A nanobody against a STAS/SEC14 domain-containing protein from Maricaulis

The surface covered by the starting nanobody was mainly a helical stretch of the target, where methionine, phenylalanine, leucine and valine side chains lay among a few polar ones. The binder met it with its three complementarity-determining regions (CDRs) and part of its framework. All structures and outcomes here were computed, so they are predictions of binding and not measurements.

Target sequence: MPVILEAGSPASLLLVRFSGTLAPDGAAEDLARISEESAGYSALLADWREAEIALSTIEFMSLTDDWFRMPAARLKAAHIFHAERHKDQAMLFQTKGFLVGGQFRVFSEYGEARSWLDAWTGPRA

Starting nanobody: QVQLQESGGGLVQAGESLRLSCAASGGTSGIKAMGWFRQAPGKEREFVASIKWSDGITYAMDFVKGRFTISRDNSKNTLYLQMNSLKPEDTAVYYCAALVLRNPGNLASAEIYWGQGTQVTVSS

Computed backbone of the complex, before any changes:
């Protein structure tokens, strides 16, 4: 699956953009790569809106569990899901992250996600 | 809008027990999960335990398993934390948190509400 990783503005922000299909046979490796790349960053913005999530509910829950065990999940993070296509996945992800104490928020709009991250990473958090 | 009020904190000796309560009021119909966090002086806030509101499934950190039990009373919209065998390392301000879906039809409408915290002090 194409996952585009780049430094944001500020450079301490990792931008992650998912494009194409997230399938069971590659999803965990994609997330592991993101976690490895995150080591030099203090915040993460992950945009899922263009992804086609081709995972069953059980498969997506398992992937979410794996993510929250990774070091990257301790970063302050905004995750952007498509409001209609990803409604169930976003709810599962948000609920699991809350239940395990993750430092993140879920959004459906880039502007809201970015505003929240900028406020969080401002002079005082 | 959900409001959370913690109670039950205090000063206790090591080995003793406390029960914390968190009463939720306001727009509570959208609560999806609730949990306990704690913050010791000079440390970051850390997760303690949580409960999924729909089915009561719980999660807890290893450092509290066997000693702390999270529970709820749906009829009172109240979250509890029973803390047994307390140690000085458990000294912290304990915060209640709730994950609430505020507006149907907008996925980003889920919010986390925090209580004001209740102090737990465990002396040796």
């Amino acid at each position: 699956m194409p996952v585009i990783l780049e430094a944001g503005s500020p450079a301490s922000l990792l931008l992650v953009r998912f494009s194409g299909t997230l399938a069971p046979d590659g999803a965990a490796e994609d997330l592991a790569r993101i976690s490895e790349e995150s080591a030099g960053y203090s915040a993460l913005l992950a945009d899922w809106r263009e992804a086609e999530i081709a995972l069953s509910t059980i498969e997506f829950m398992s992937l979410t569990d794996d993510w929250f065990r990774m070091p990257a999940a301790r970063l302050k993070a905004a995750h952007i899901f498509h409001a209609e296509r990803h409604k169930d996945q976003a709810m599962l992800f948000q609920t699991k992250g809350f239940l395990v104490g993750g430092q993140f928020r879920v959004f459906s709009e880039y502007g809201e996600a970015r505003s929240w991250l900028d406020a969080w990473t401002g002079p005082r958090a | 809008q959900v409001q959370l009020q913690e109670s039950g904190g205090g000063l206790v000796q090591a080995g003793e027990s406390l029960r914390l309560s968190c009463a939720a009021s306001g727009g509570t119909s959208g609560i999806k999960a609730m949990g306990w966090f704690r913050q010791a002086p000079g440390k970051e806030r850390e997760f303690v335990a949580s409960i999924k509101w729909s089915d009561g499934i719980t999660y807890a950190m290893d450092f509290v398993k066997g000693r702390f039990t999270i529970s709820r009373d749906n009829s009172k919209n109240t979250l509890y934390l029973q803390m047994n065998s307390l140690k000085p390392e458990d000294t912290a301000v304990y915060y209640c948190a709730a994950l609430v879906l505020r507006n149907p039809g907008n996925l980003a409408s889920a919010e986390i509400y925090w209580g004001q915290g209740t102090q737990v002090t465990v002396s040796s």

Residues are numbered sequentially along each chain, not by an antibody scheme. Every substitution was made in the binder, and each variant was built on and compared with the working design, meaning the best one up to that point.

The first variant was p.Lys52Asp/p.Ala110Tyr. Lys52 in CDR2 had rested against target Leu99, while Ala110 in CDR3 only grazed target Gln94 and Arg105. Were the binder to take on both changes, the predicted result would be an improvement in binding, and this became the working design. Asp52 kept the contact with Leu99, and Tyr110 lay against target Met91 and Gln94. The ring plausibly covered helix surface that alanine could not reach, though the gain could not be assigned to either substitution alone.

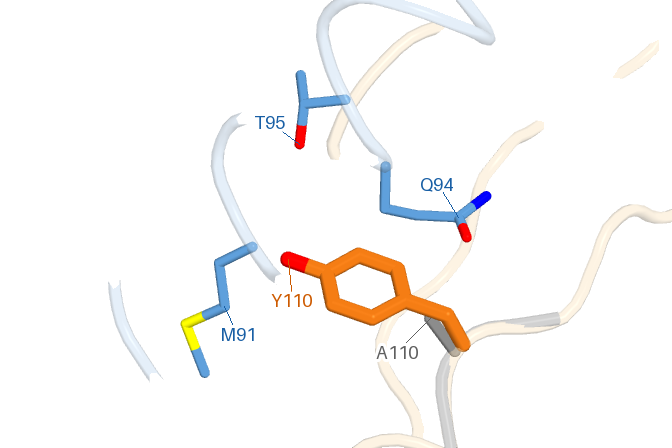
The p.Ala110Tyr substitution near target Met91, Gln94 and Thr95, with the old side chain in gray, the new one in orange and target residues in blue. The close-ups each come from a single predicted structure, whose polar contacts are dashed; the discussion ignores those that don't recur across predictions.

In CDR3, p.Pro104Asp replaced a proline that had brushed target Lys87. Bearing this substitution, the binder was predicted to bind with about unchanged strength, and the proline stayed. Asp104 found no lasting partner on the target, which suggested that the position was too peripheral for a negative charge to exploit the lysine.

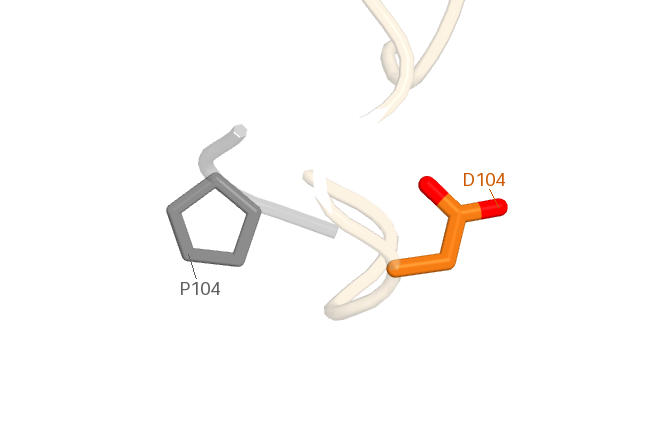
The p.Pro104Asp substitution, with the old binder laid onto the new pose and no target residue close enough to be drawn.

Further along the loop, p.Ala108Ser changed a residue that had been in faint contact with target Glu112. Carrying it, the binder was expected to bind much like the working design, so it was not adopted. The serine formed hydrogen bonds to target Ser108 and Glu112. Such bonds at the rim of an interface may do little more than replace bonds to water.

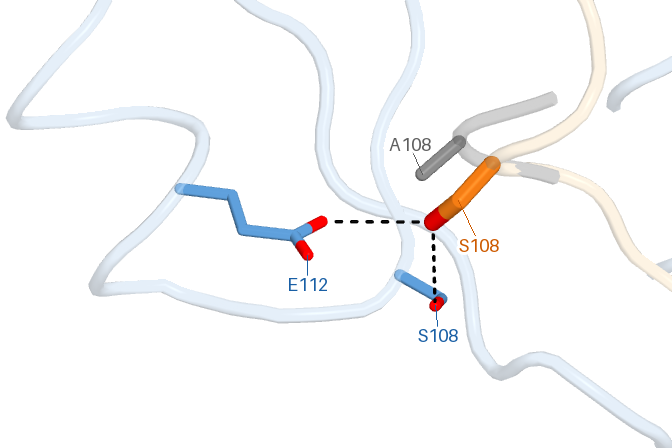
The p.Ala108Ser substitution beside target Ser108 and Glu112.

With p.Tyr110Gln, a flexible amide replaced the ring lying on target Met91 and Gln94. The predicted result was a large loss of binding, and tyrosine was retained. The variant could not be placed on the target reliably. Since alanine had been tolerated here, losing the ring was probably not the whole cause, and a polar group may have been unwelcome beside the methionine.

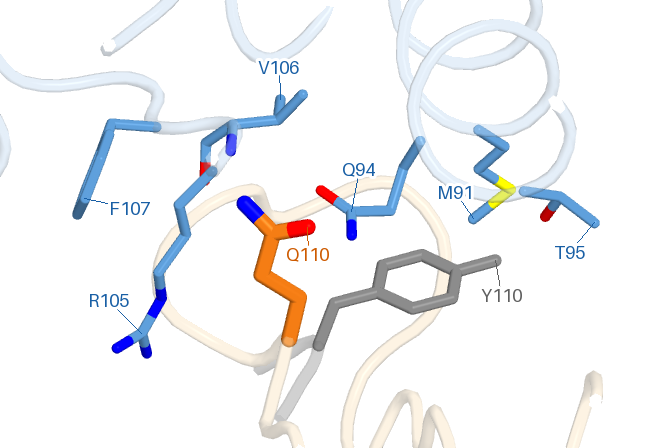
The p.Tyr110Gln variant laid onto the earlier design's pose, with target Met91, Gln94, Thr95 and Arg105 to Phe107.

In CDR2, p.Tyr59Trp enlarged a side chain that had leaned on target Leu99. Bearing the tryptophan, the binder was predicted to bind far less strongly, and the change was dropped. No dependable structure of the complex emerged. The broader double ring may not have fitted among the binder residues gathered around that leucine.

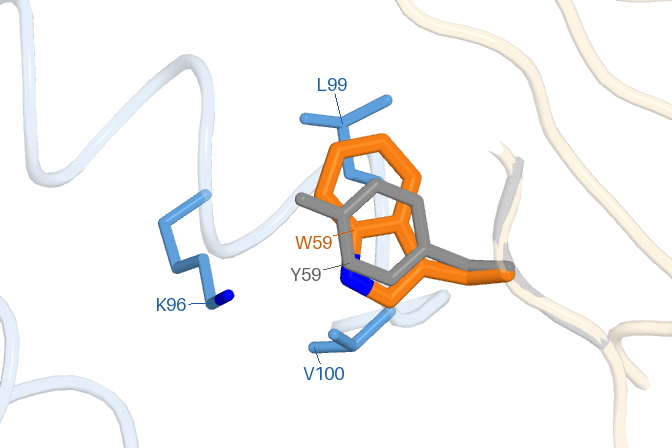
The p.Tyr59Trp variant laid onto the earlier design's pose, near target Lys96, Leu99 and Val100.

At the same position, p.Tyr59Ile exchanged the ring on target Leu99 for a branched aliphatic group. Carrying isoleucine, the binder was computed to bind about as well as the working design, which kept its tyrosine. Ile59 still pressed against Leu99. A moderately sized nonpolar surface therefore seemed sufficient, with no need for the ring or its hydroxyl.

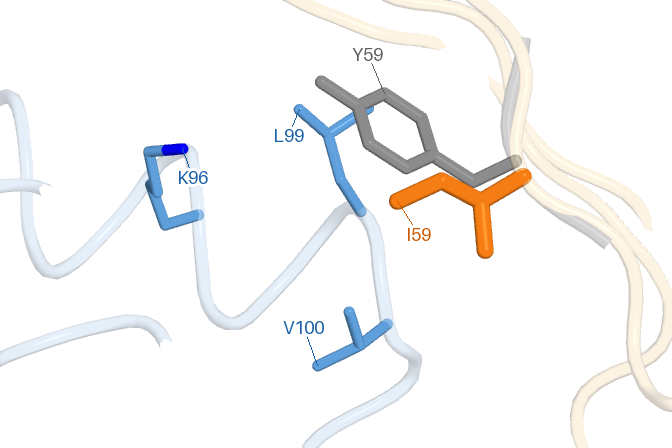
The p.Tyr59Ile substitution near target Lys96, Leu99 and Val100.

Back in CDR3, p.Leu107Phe altered a leucine that sat on target Ala83 and Ala90 in the working design. Were the binder to take it on, the predicted result would be a large improvement in binding, and the variant became the working design. The new ring kept both alanine contacts and also reached target Phe81, His82, Lys87, Val106, Phe107 and Ser108. It appeared to fill a largely hydrophobic pocket between the helix and the strands that leucine had only partly occupied. Binder Tyr110 also gained a hydrogen bond to target Thr95 and, through its backbone, another to target Arg105, suggesting that the loop as a whole had seated better.

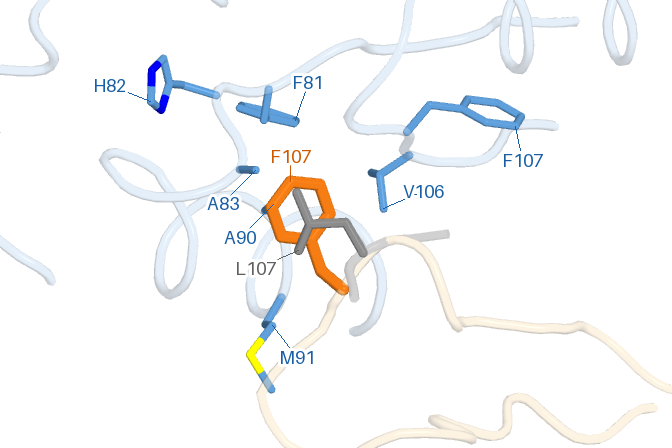
The p.Leu107Phe substitution among target Phe81, His82, Ala83, Ala90, Met91, Val106 and Phe107.

The p.Gly35Leu substitution added a side chain in CDR1 where glycine had only just reached target Phe98. Bearing it, the binder was predicted to bind much less strongly, and glycine was kept. The modelled complex had no trustworthy arrangement. The absence of a side chain probably left room for Phe98, room that leucine would have taken up.

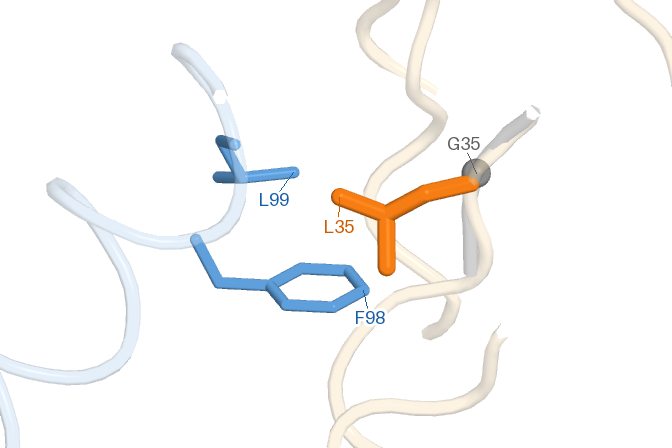
The p.Gly35Leu variant laid onto the earlier design's pose, facing target Phe98 and Leu99.

Nearby, p.Ala33Val enlarged a residue nestled against target Phe98 and Leu99. Carrying valine, the binder was expected to bind worse than the working design, so alanine remained. Val33 touched the same residues, but binder Phe37, Asp52 and Ala97 lost their contacts with target Gly101, Leu99 and Phe98, respectively. Binder Tyr59 gained a contact with target Val100, and Tyr110 a hydrogen bond to the backbone of target Met91. The extra bulk seemed to have nudged the helix out of a snug fit.

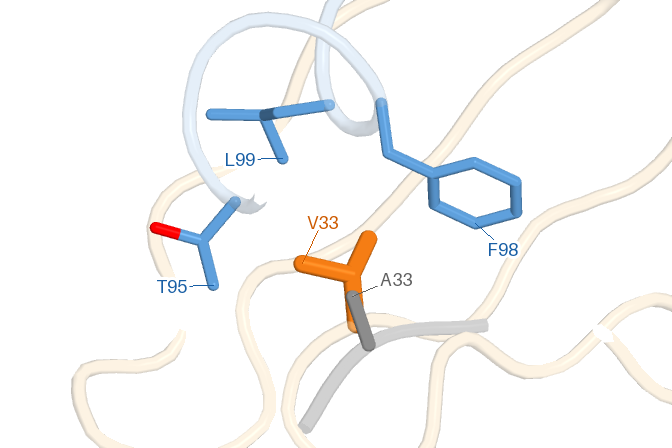
The p.Ala33Val substitution against target Thr95, Phe98 and Leu99.

The p.Asp52Ile substitution put a hydrophobic side chain where aspartate had bordered target Leu99. The predicted result was a large loss of binding, and the change was discarded. Ile52 still met Leu99, but binder Ala33 no longer did, and the backbone hydrogen bond from binder Tyr110 to target Arg105 disappeared. Because both lysine and aspartate had been accommodated, the position may have suited a polar side chain without branching near the backbone, although the contacts did not fully explain so large a drop.

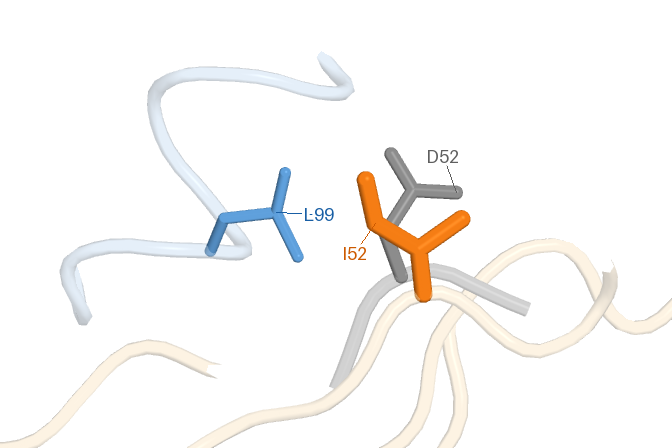
The p.Asp52Ile substitution beside target Leu99.

With p.Tyr110Phe, the hydroxyl was removed from a residue that had covered target Met91 and Gln94 and made hydrogen bonds to target Thr95 and Arg105. Bearing this substitution, the binder was predicted to bind more strongly, and it became the working design. Phe110 gave up the bond to Thr95 but kept its packing and the backbone bond to Arg105, while binder Leu101 and Phe107 closed in on target Met91. A tighter nonpolar cluster around the methionine was apparently worth more than the hydroxyl.

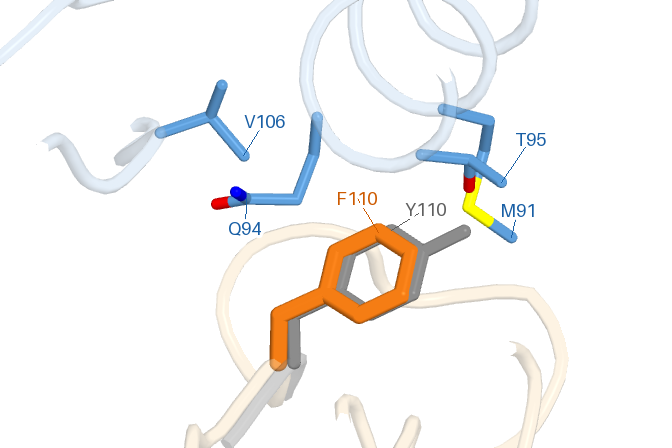
The p.Tyr110Phe substitution near target Met91, Gln94, Thr95 and Val106.

In CDR2, p.Ile51Val shortened a residue that had scarcely touched target Leu99. Carrying valine, the binder was computed to bind like the working design, and isoleucine stayed. The contact remained marginal, so the lost carbon had probably contributed little to the interface.

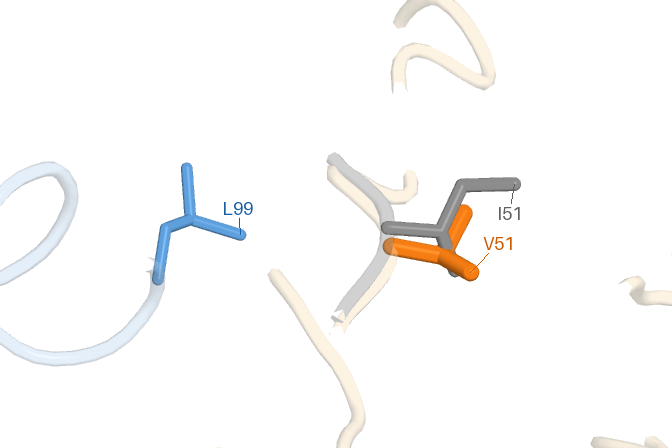
The p.Ile51Val substitution near target Leu99.

The variant p.Asp52Trp/p.Tyr59Val changed two residues that had both flanked target Leu99. Were the binder to take on this pair, the predicted result would be a loss of binding, and neither was carried forward. Trp52 reached target Thr95 as well as Leu99, whereas Val59 only skimmed target Leu99 and Val100. Valine may have been too short or tryptophan too bulky and nonpolar, but their effects could not be separated.

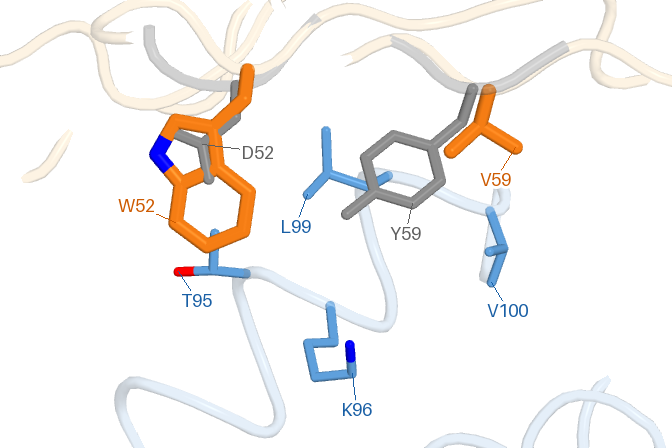
The p.Asp52Trp/p.Tyr59Val substitutions around target Thr95, Lys96, Leu99 and Val100.

In CDR3, p.Leu99Phe replaced the binder's own Leu99, which had fitted against target Gln94, Thr95 and Phe98. Bearing the phenylalanine, the binder was predicted to bind far less strongly, and leucine was retained. The ring touched the same residues, and the backbone of binder Phe107 gained a hydrogen bond to target Gln94. However, binder Leu101 and Phe107 came away from target Met91, and Phe110 lost its backbone bond to target Arg105. The larger side chain likely displaced the rest of the loop.

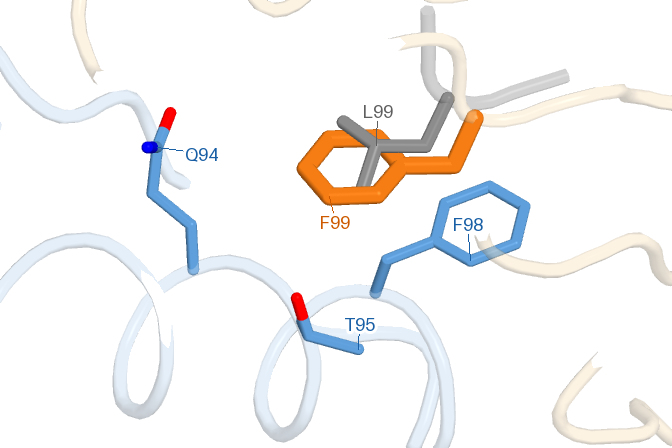
The p.Leu99Phe substitution against target Gln94, Thr95 and Phe98.

The variant p.Ser50Met/p.Phe110Asn altered two separate parts of the interface. Ser50 in CDR2 had touched target Leu99 and hydrogen-bonded to its backbone, while Phe110 had covered target Met91 and Gln94, with its backbone bonded to target Arg105. Carrying both changes, the binder was expected to bind far worse than the working design, which stood unchanged. No credible bound position was found. Methionine lacked the serine's hydroxyl and asparagine echoed the earlier glutamine at 110, so either could have been responsible.

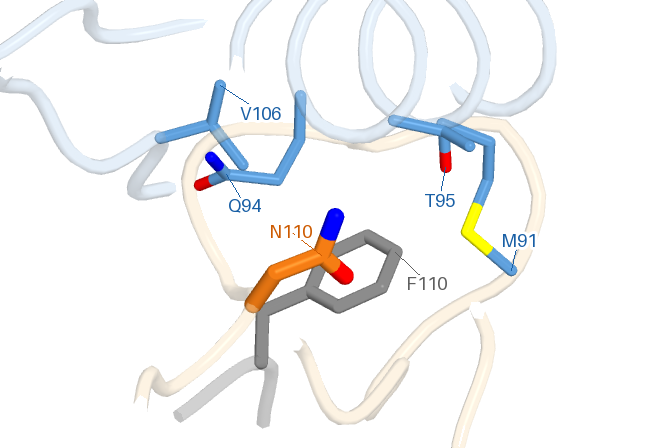
The p.Phe110Asn substitution, with the variant laid onto the earlier design's pose near target Met91, Gln94, Thr95 and Val106.

In p.Ser50Phe/p.Leu99Asn, a ring replaced the serine bonded to the backbone of target Leu99, and an amide replaced the binder leucine lying on target Gln94, Thr95 and Phe98. The predicted result was a large loss of binding, and the pair was set aside. The placement of the binder was too uncertain to yield contacts. Crowding at 50 and lost hydrophobic packing at 99 were both plausible causes, and neither was tested alone.

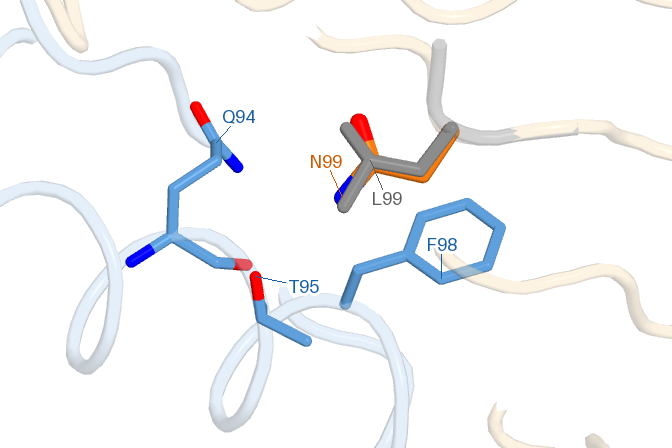
The p.Leu99Asn substitution, with the variant laid onto the earlier design's pose near target Gln94, Thr95 and Phe98.

The best design overall was p.Lys52Asp/p.Leu107Phe/p.Ala110Phe relative to the start. It was predicted to bind far better than the starting nanobody, with a confidently modelled interface that also included a salt bridge between binder Glu111 and target Arg105.

Final sequence: QVQLQESGGGLVQAGESLRLSCAASGGTSGIKAMGWFRQAPGKEREFVASIDWSDGITYAMDFVKGRFTISRDNSKNTLYLQMNSLKPEDTAVYYCAALVLRNPGNFASFEIYWGQGTQVTVSS

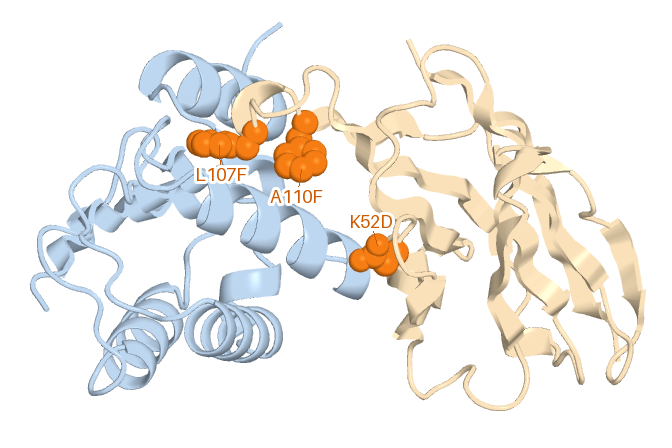
The whole final complex, with the target in pale blue, the binder in pale orange and the side chains that differ from the start as orange spheres.

Taken together, the predictions favored a binder that fitted closely around target Phe98 and Leu99 and extended nonpolar rings toward target Met91 and the neighboring pocket. The clearest preference was for phenylalanine at binder 107, in the pocket bounded by target Phe81, Ala90 and Val106. At binder 110, phenylalanine did better than tyrosine, and polar amides appeared best avoided. Around target Phe98 and Leu99, the models favored keeping the binder's small Ala33, Gly35 and hydrogen-bonding Ser50, with leucine at 99, a polar residue such as aspartate at 52, and tyrosine or isoleucine at 59. Binder Phe37, Phe47, Ala97, Leu101 and Ile112 completed the packing but were never varied. Polar additions at binder 104 and 108 and trimming at 51 brought no predicted benefit. What the predictions most consistently disfavored was added bulk at binder 33, 35, 59 and 99, where the fit to the helix already seemed tight.